Q: Which surface of the target, a BrnT family toxin from Alphaproteobacteria, does this antibody Fv cover?

Target sequence: MKIGFDEAKSERNRRERGFGFELAYQFDFETAVIVPDDRCNYGEERSRAFGRIVGLPFCVVFTMRSGVLRVISMRRVHIKEAKAHGI

Starting heavy chain (HC) and light chain (LC): VH: QVHLVQSGSELKKPGASVKVSCKASGYTSTVYDIKWVRQAPGQGLEWMGWINVGTGETAYAQGFTGRFVFSLDTSVDTAFLEISSLKTEDTGIYYCATLSLVESPDSSQSYFLLNVWGRGTLVTVSS VL: QSVLTQPPSASGTPGQSVNISCSGSSSKVGLGLLYWYQQLPGTAPKLLIYRLKNRLSGVPDRFSGSKSDTSASLAISGLRSEDEADYYCATYDSSHQRYLFGGGTKLTVL

Here is the predicted structure of the unmutated complex.
Amino acid sequence: MKIGFDEAKSERNRRERGFGFELAYQFDFETAVIVPDDRCNYGEERSRAFGRIVGLPFCVVFTMRSGVLRVISMRRVHIKEAKAHGI
Amino acid sequence: QVHLVQSGSELKKPGASVKVSCKASGYTSTVYDIKWVRQAPGQGLEWMGWINVGTGETAYAQGFTGRFVFSLDTSVDTAFLEISSLKTEDTGIYYCATLSLVESPDSSQSYFLLNVWGRGTLVTVSS
Amino acid sequence: QSVLTQPPSASGTPGQSVNISCSGSSSKVGLGLLYWYQQLPGTAPKLLIYRLKNRLSGVPDRFSGSKSDTSASLAISGLRSEDEADYYCATYDSSHQRYLFGGGTKLTVL
Repeated sequence: MKIGFDEAKSERNRRERGFGFELAYQFDFETAVIVPDDRCNYGEERSRAFGRIVGLPFCVVFTMRSGVLRVISMRRVHIKEAKAHGI
Repeated sequence: QVHLVQSGSELKKPGASVKVSCKASGYTSTVYDIKWVRQAPGQGLEWMGWINVGTGETAYAQGFTGRFVFSLDTSVDTAFLEISSLKTEDTGIYYCATLSLVESPDSSQSYFLLNVWGRGTLVTVSS
Repeated sequence: QSVLTQPPSASGTPGQSVNISCSGSSSKVGLGLLYWYQQLPGTAPKLLIYRLKNRLSGVPDRFSGSKSDTSASLAISGLRSEDEADYYCATYDSSHQRYLFGGGTKLTVL
């Protein structure tokens, strides 16, 4: 799977949260739980992937475009939220 | 939908090498790794390891860290398994498999499941 | 260590029910990542059941999965001759990023 993202957004995330979106290449998809992201309607389907990178829980907001998984945002997830999503 | 097309049967002598191919077709950009599984004659499924399509990173199960090499040619969406110094105990069917995204029955969640399999390549190693 | 154990064979008559068990250590089995595969003669494995009890689309509802503490079961009701196949349970070991397969159960429909 190719992973794509906006480099400027990735660099902003690195400044604000300490990691860029390239970290998504280490995401454990086998154990991930994916839910629709219907918190906002922007005319395209978005999803939230709750999963782990090197054992640590993350949430990756993404969309599928032209066969590429495009990362829209990434954040760390607290233990309570991880449990609530079954990861 | 992604489909995995594996190369044809191979008949080899001990000491030779073989290179099995696994070509992805369909939505190939959704393939993030290729898993390899061996099945010796009359035996069960045996995990060999994987190769990450995006990074080229590999992992090999114990027992497959020597003569077995996973590789990629992304220009033709093809993964390879190369086995060197073939032994008669290498005889078996070699499957490639990959994950696909599957919706739960109630459509509330989705999961990546190992449900896309090639038909397997029979490798026979015989004197 | 973590070995998924299945009976080597099972049998039933058309129209009957059969259960195929899958057991292992509690640290490896029962994690909610248990899978059931069907392998028809001469074909690749086909995933039937994921995460203990969820059927893939197209899998008849006469196939069902269940779990107890350290054991899982695949139940097949209304047996048909086309159900004659090898059945594998599997789990995903996330700490080693690998699948663990049971030894397989050969189902004969008499």

A: It covers the target's N-terminal M1, a helical patch including Y25, F29 and E30, the strand at V33 and I34, and a loop at G67. Numbering is sequential along each chain, and residues marked HC or LC are the antibody's. All structures and outcomes here are computed, not measured. Each trial is compared with the parent, the best design so far.

Q: The first trial swaps Y to F at position 32 and L to S at position 101, both in HC. What happens?

A: Predicted affinity falls sharply, and no reliable binding pose emerges. In the parent, HC Y32 in CDR-H1 rests against target M1 and F29 and hydrogen-bonds to E30, while HC L101 in CDR-H3 grazes I34. Losing either the hydroxyl or the greasy leucine could be responsible.

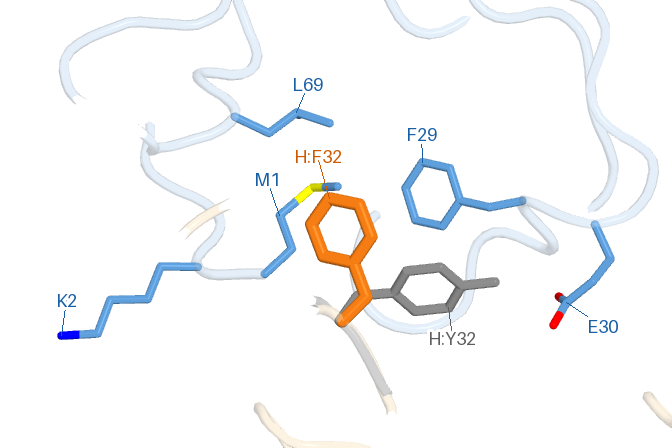
HC Y to F at position 32, overlaid on the parent's pose near target M1, F29 and E30, with the old side chain gray, the new orange and the target blue. Here and below, any dashes link polar atoms that lie close in one sampled model; only those that persist from model to model count as bonds in the text.

Q: What about HC K to L at position 35, HC F to Y at position 112 and LC Y to N at position 99?

A: The set is predicted to be harmful, leaving the pose uncertain. HC K35 in CDR-H1 forms a salt bridge with target E30, which leucine cannot do, and LC Y99 in CDR-L3 lies against that same glutamate. Tyrosine also adds a polar group where HC F112, in CDR-H3, meets hydrophobic F29 and I34.

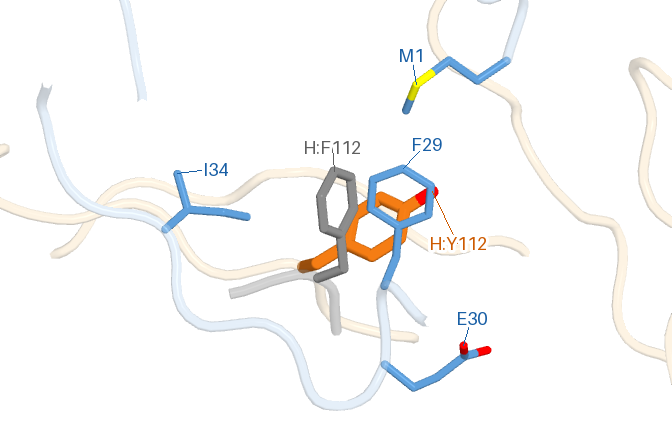
HC F to Y at position 112, overlaid on the parent's pose near target F29 and I34.

Q: And in HC, L to Y at position 99 with F to M at position 112?

A: Predicted affinity falls steeply, with no dependable pose. HC L99 in CDR-H3 sits against target E30, where tyrosine may be too bulky. Methionine gives up the flat ring that meets F29 and I34.

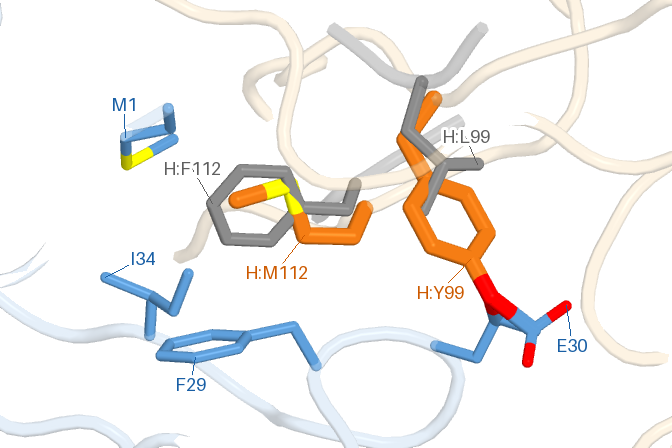
HC L to Y at position 99 and F to M at position 112, near target F29, E30 and I34.

Q: How do HC S to G at position 110 and LC Y to M at position 99 fare?

A: They are predicted to be very harmful, and the pose becomes unclear. HC S110 pairs its backbone with that of target I34. Glycine can make that bond too, but may loosen CDR-H3, while methionine removes a ring beside E30.

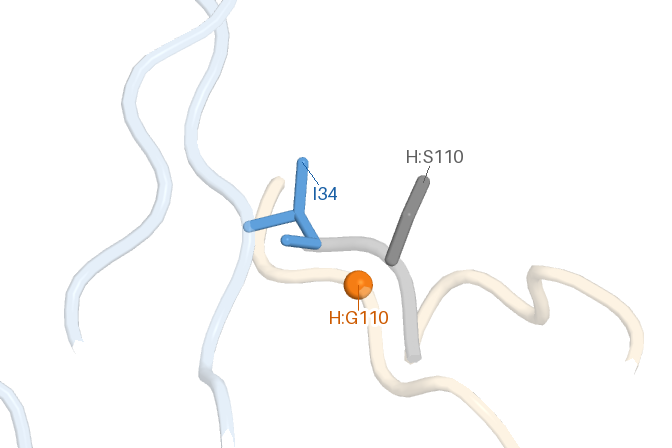
HC S to G at position 110, beside target I34.

Q: Next come HC D to Q at position 33 and LC Y to D at position 92.

A: Predicted affinity falls a long way, without a trustworthy pose. Glutamine removes a negative charge near target E30. However, aspartate brings a new one to CDR-L3 and discards a ring that covers E30 and T31, which may outweigh any relief.

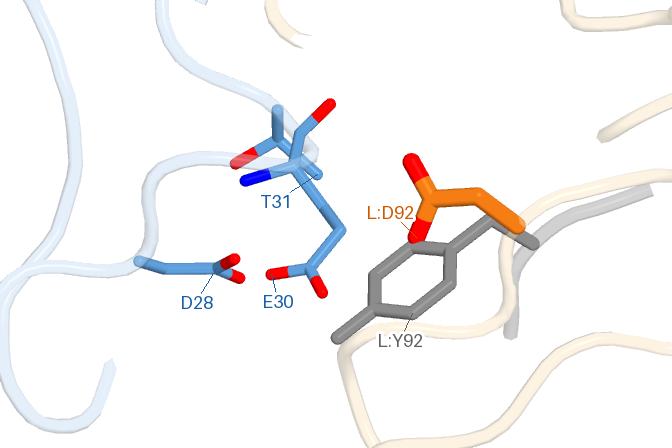
LC Y to D at position 92, overlaid on the parent's pose near target D28, E30 and T31.

Q: What of Y to L at position 32 and Q to M at position 109, both in HC?

A: This pair is predicted to be strongly harmful, and no clear pose forms. Leucine cannot keep the tyrosine's hydrogen bond to target E30, and methionine replaces a polar CDR-H3 residue lying against V33. Their effects cannot be separated here.

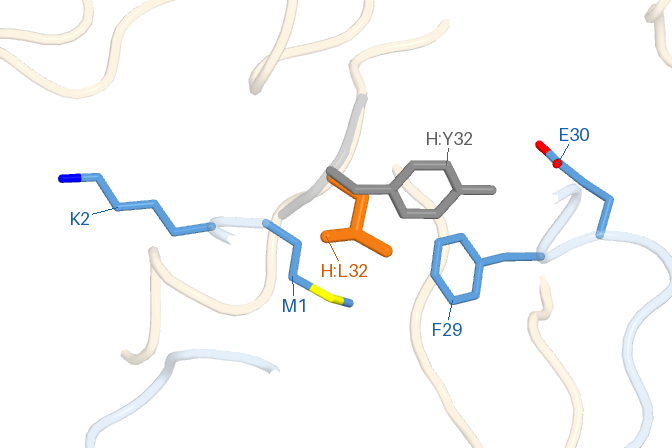
HC Y to L at position 32, overlaid on the parent's pose near target M1, F29 and E30.

Q: Suppose HC takes V to I at position 31 and K to V at position 35?

A: Predicted affinity falls heavily, and the pose is unresolved. HC V31 bonds to target M1 through its backbone, which isoleucine could in principle preserve. Valine at HC 35 cannot form the salt bridge to E30, a plausible cost.

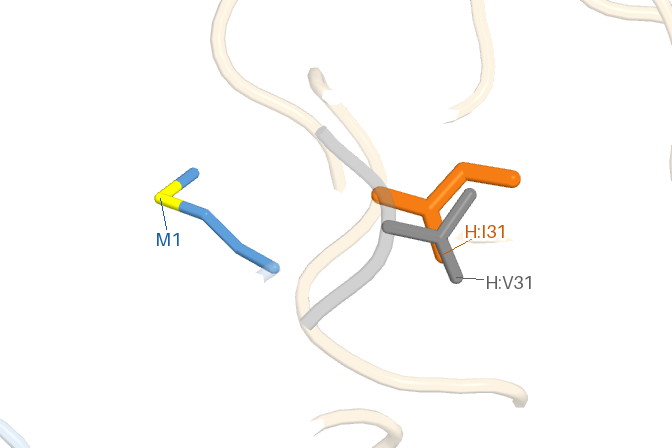
HC V to I at position 31, overlaid on the parent's pose beside target M1.

Q: What comes of HC N to Q at position 52, HC S to N at position 104 and LC Q to K at position 97?

A: Predicted affinity rises, and this becomes the parent. None of the old residues touches the target steadily. Now HC Q52 in CDR-H2 just reaches target Y25, LC K97 in CDR-L3 brushes Q26, and HC N104 stays clear. HC Y32 gains a hydrogen bond to the Y25 backbone, though HC S110 loses its packing against I34. Longer side chains may help at this edge, but no single swap can be credited.

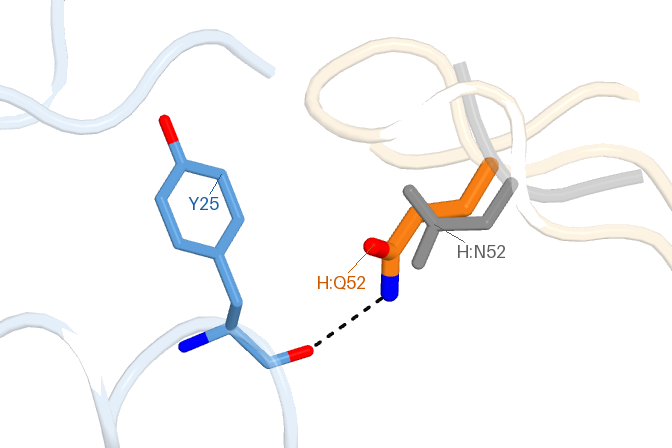
HC N to Q at position 52, beside target Y25.

Q: On that parent, what about HC S to Q at position 29 and HC Y to L at position 32?

A: They are predicted to be harmless but bring no gain, so the parent stays. HC Q29 lies against target G67 as serine does. Leucine loses the bond to Y25 but still covers M1 and F29, while HC V53 and HC G54 pick up contacts with M1. In this setting, a ring at HC 32 appears dispensable.

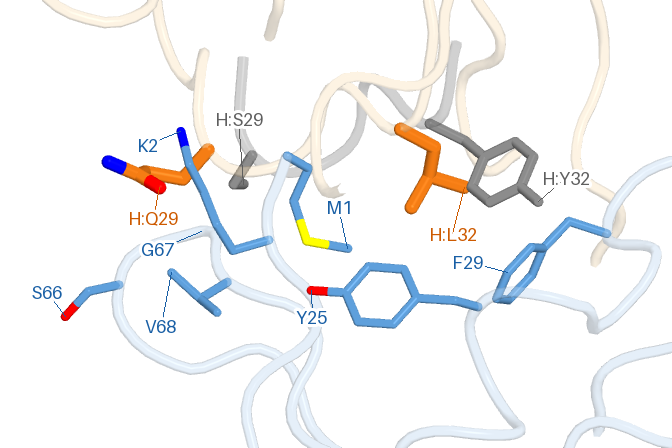
HC S to Q at position 29 and Y to L at position 32, near target M1, F29 and G67.

Q: And HC V to I at position 31 with LC K to Q at position 97?

A: Predicted affinity falls markedly, and the binder shifts. The backbone bond from HC 31 to target M1 disappears, as does a hydrogen bond from LC Y92 to D28. LC 97 leaves Q26 and skims R52 and G55. Either swap could drive the move.

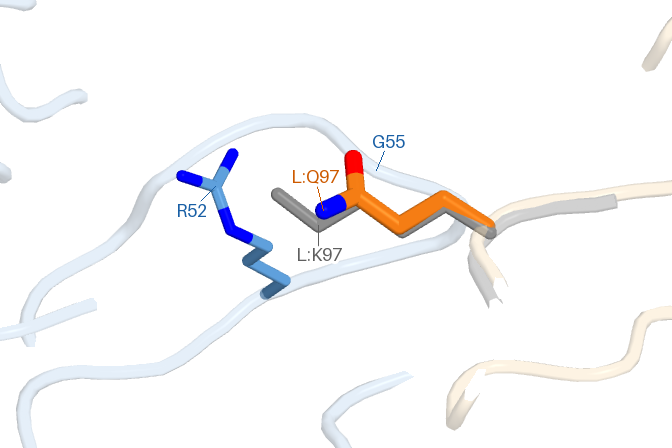
LC K to Q at position 97, with the parent laid onto the variant's pose near target R52 and G55.

Q: Now HC takes T to L at position 30, L to N at position 99 and S to F at position 108.

A: The combination is predicted to be very harmful, with no credible pose. HC T30 lightly touches target M1, and HC S108 grazes I34 and P36, so larger residues may not fit. Asparagine also replaces leucine's nonpolar surface against E30.

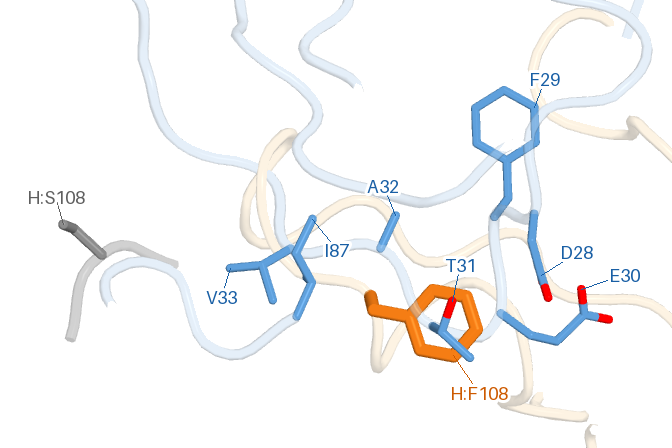
HC S to F at position 108, overlaid on the parent's pose near target T31, A32 and V33.

Q: What about HC Y to A at position 32, HC T to W at position 55 and LC Y to L at position 99?

A: Here predicted affinity falls. Alanine contacts target M1, including through a backbone bond, but no longer reaches F29 or Y25. Tryptophan in CDR-H2 lies against Y25 as threonine does, and LC L99 loses E30. The two shortened side chains probably leave gaps.

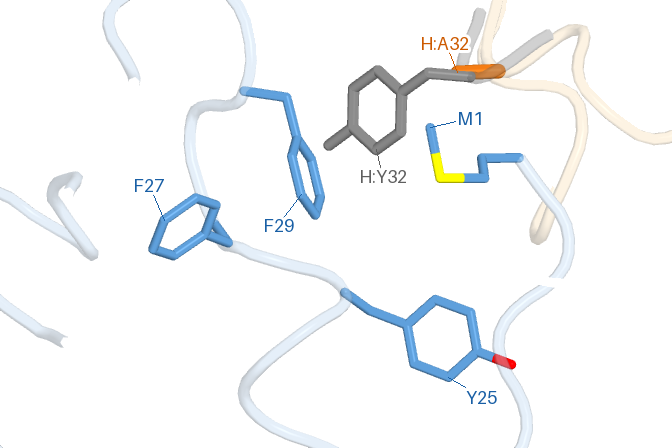
HC Y to A at position 32, near target M1, Y25 and F29.

Q: How about T to E at position 30 and F to L at position 112 in HC?

A: Predicted affinity falls sharply, and the binder docks differently. HC 30 loses its light touch on target M1. HC L112 leaves F29 and I34 for L23, F58 and Q26, suggesting that the original site is less well held.

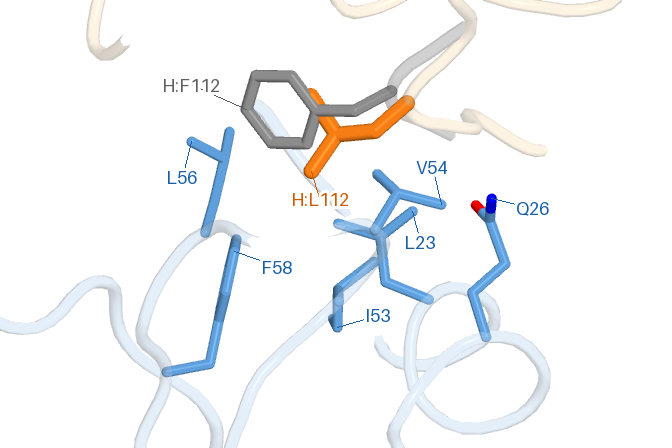
HC F to L at position 112, with the parent laid onto the variant's pose near target L23, Q26 and F58.

Q: And Y to I at position 32 with D to S at position 33 in HC?

A: These swaps are predicted to be helpful and are carried into a new parent. Isoleucine gives up the bond to target Y25 but keeps hydrophobic contact with M1 and F29. Serine makes no steady contact, yet removes a negative charge beside E30. Reduced repulsion is a plausible reason, though neither swap is tested alone.

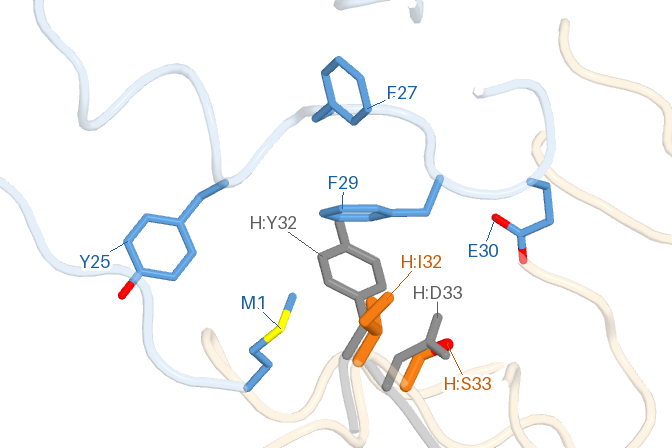
HC Y to I at position 32 and D to S at position 33, near target M1, F29 and E30.

Q: What follows from HC S to E at position 29, S to N at position 110 and F to L at position 112?

A: Predicted affinity falls steeply. Glutamate stays against target G67 but loses serine's hydrogen bond to its backbone. Asparagine keeps the backbone pairing with I34 and adds packing there. Leucine reaches F29 but not I34, so it may be too small to bridge them.

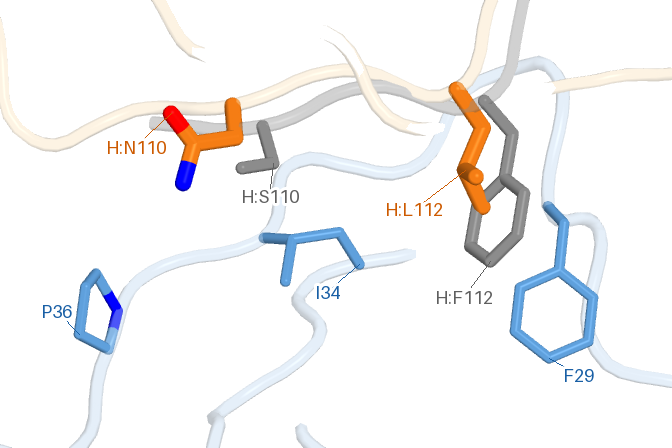
HC S to N at position 110 and F to L at position 112, near target F29, I34 and P36.

Q: What about HC I to V at position 32, HC F to L at position 112 and LC Y to F at position 99?

A: Together they are predicted to be severely harmful. Valine retains target M1 and F29, and LC F99 retains E30. HC Q109 gains V35, but both HC L112 and HC L101 lose I34, again pointing to poor coverage of that residue.

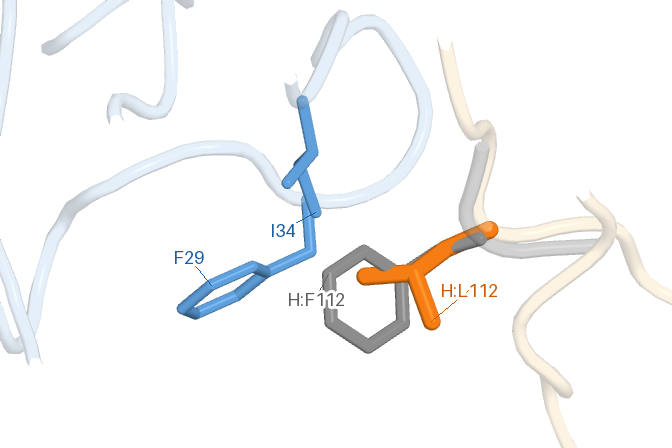
HC F to L at position 112, near target F29 and I34.

Q: And HC L to V at position 113 with LC R to A at position 98?

A: Predicted affinity holds about level, so the parent stays. Neither CDR3 position contacts the target steadily, before or after. LC R51 gains a hydrogen bond to the target's E30 backbone, without evident benefit.

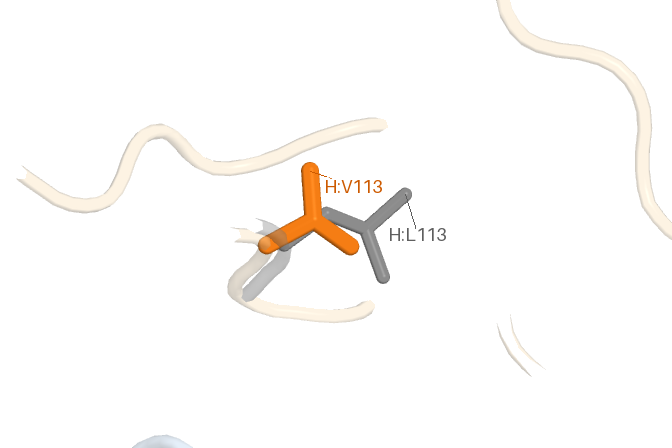
HC L to V at position 113, with no target residue close enough to draw.

Q: Which design is best overall?

A: The parent from trial 14, with a confidently modelled interface and predicted affinity far above the start. It carries HC Y to I at position 32, D to S at position 33, N to Q at position 52 and S to N at position 104, plus LC Q to K at position 97.

Final sequences: VH: QVHLVQSGSELKKPGASVKVSCKASGYTSTVISIKWVRQAPGQGLEWMGWIQVGTGETAYAQGFTGRFVFSLDTSVDTAFLEISSLKTEDTGIYYCATLSLVENPDSSQSYFLLNVWGRGTLVTVSS VL: QSVLTQPPSASGTPGQSVNISCSGSSSKVGLGLLYWYQQLPGTAPKLLIYRLKNRLSGVPDRFSGSKSDTSASLAISGLRSEDEADYYCATYDSSHKRYLFGGGTKLTVL

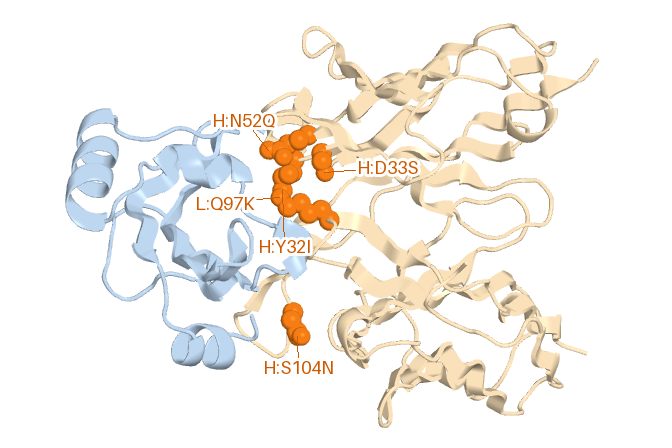
The final complex, with the target pale blue, the binder pale orange and the changed side chains as orange spheres.

Q: So what does this target want from a binder?

A: The predictions favor a positive HC K35 opposite target E30, a small neutral residue at HC 33, and HC L99, LC Y92 and LC Y99 packed around that glutamate. They favor a sizeable hydrophobic side chain at HC 32 for M1 and F29, and phenylalanine at HC 112 spanning F29 and I34.

Backbone bonds from HC V31 to M1 and HC S110 to I34 hold the edges, along with hydrogen bonds from HC Q52 to Y25, HC S29 to G67 and LC Y92 to D28.

The predictions argue against acidic residues near E30, losing the salt bridge, or replacing HC F112, LC Y92 or LC Y99. Because every trial combines swaps, each preference remains an inference.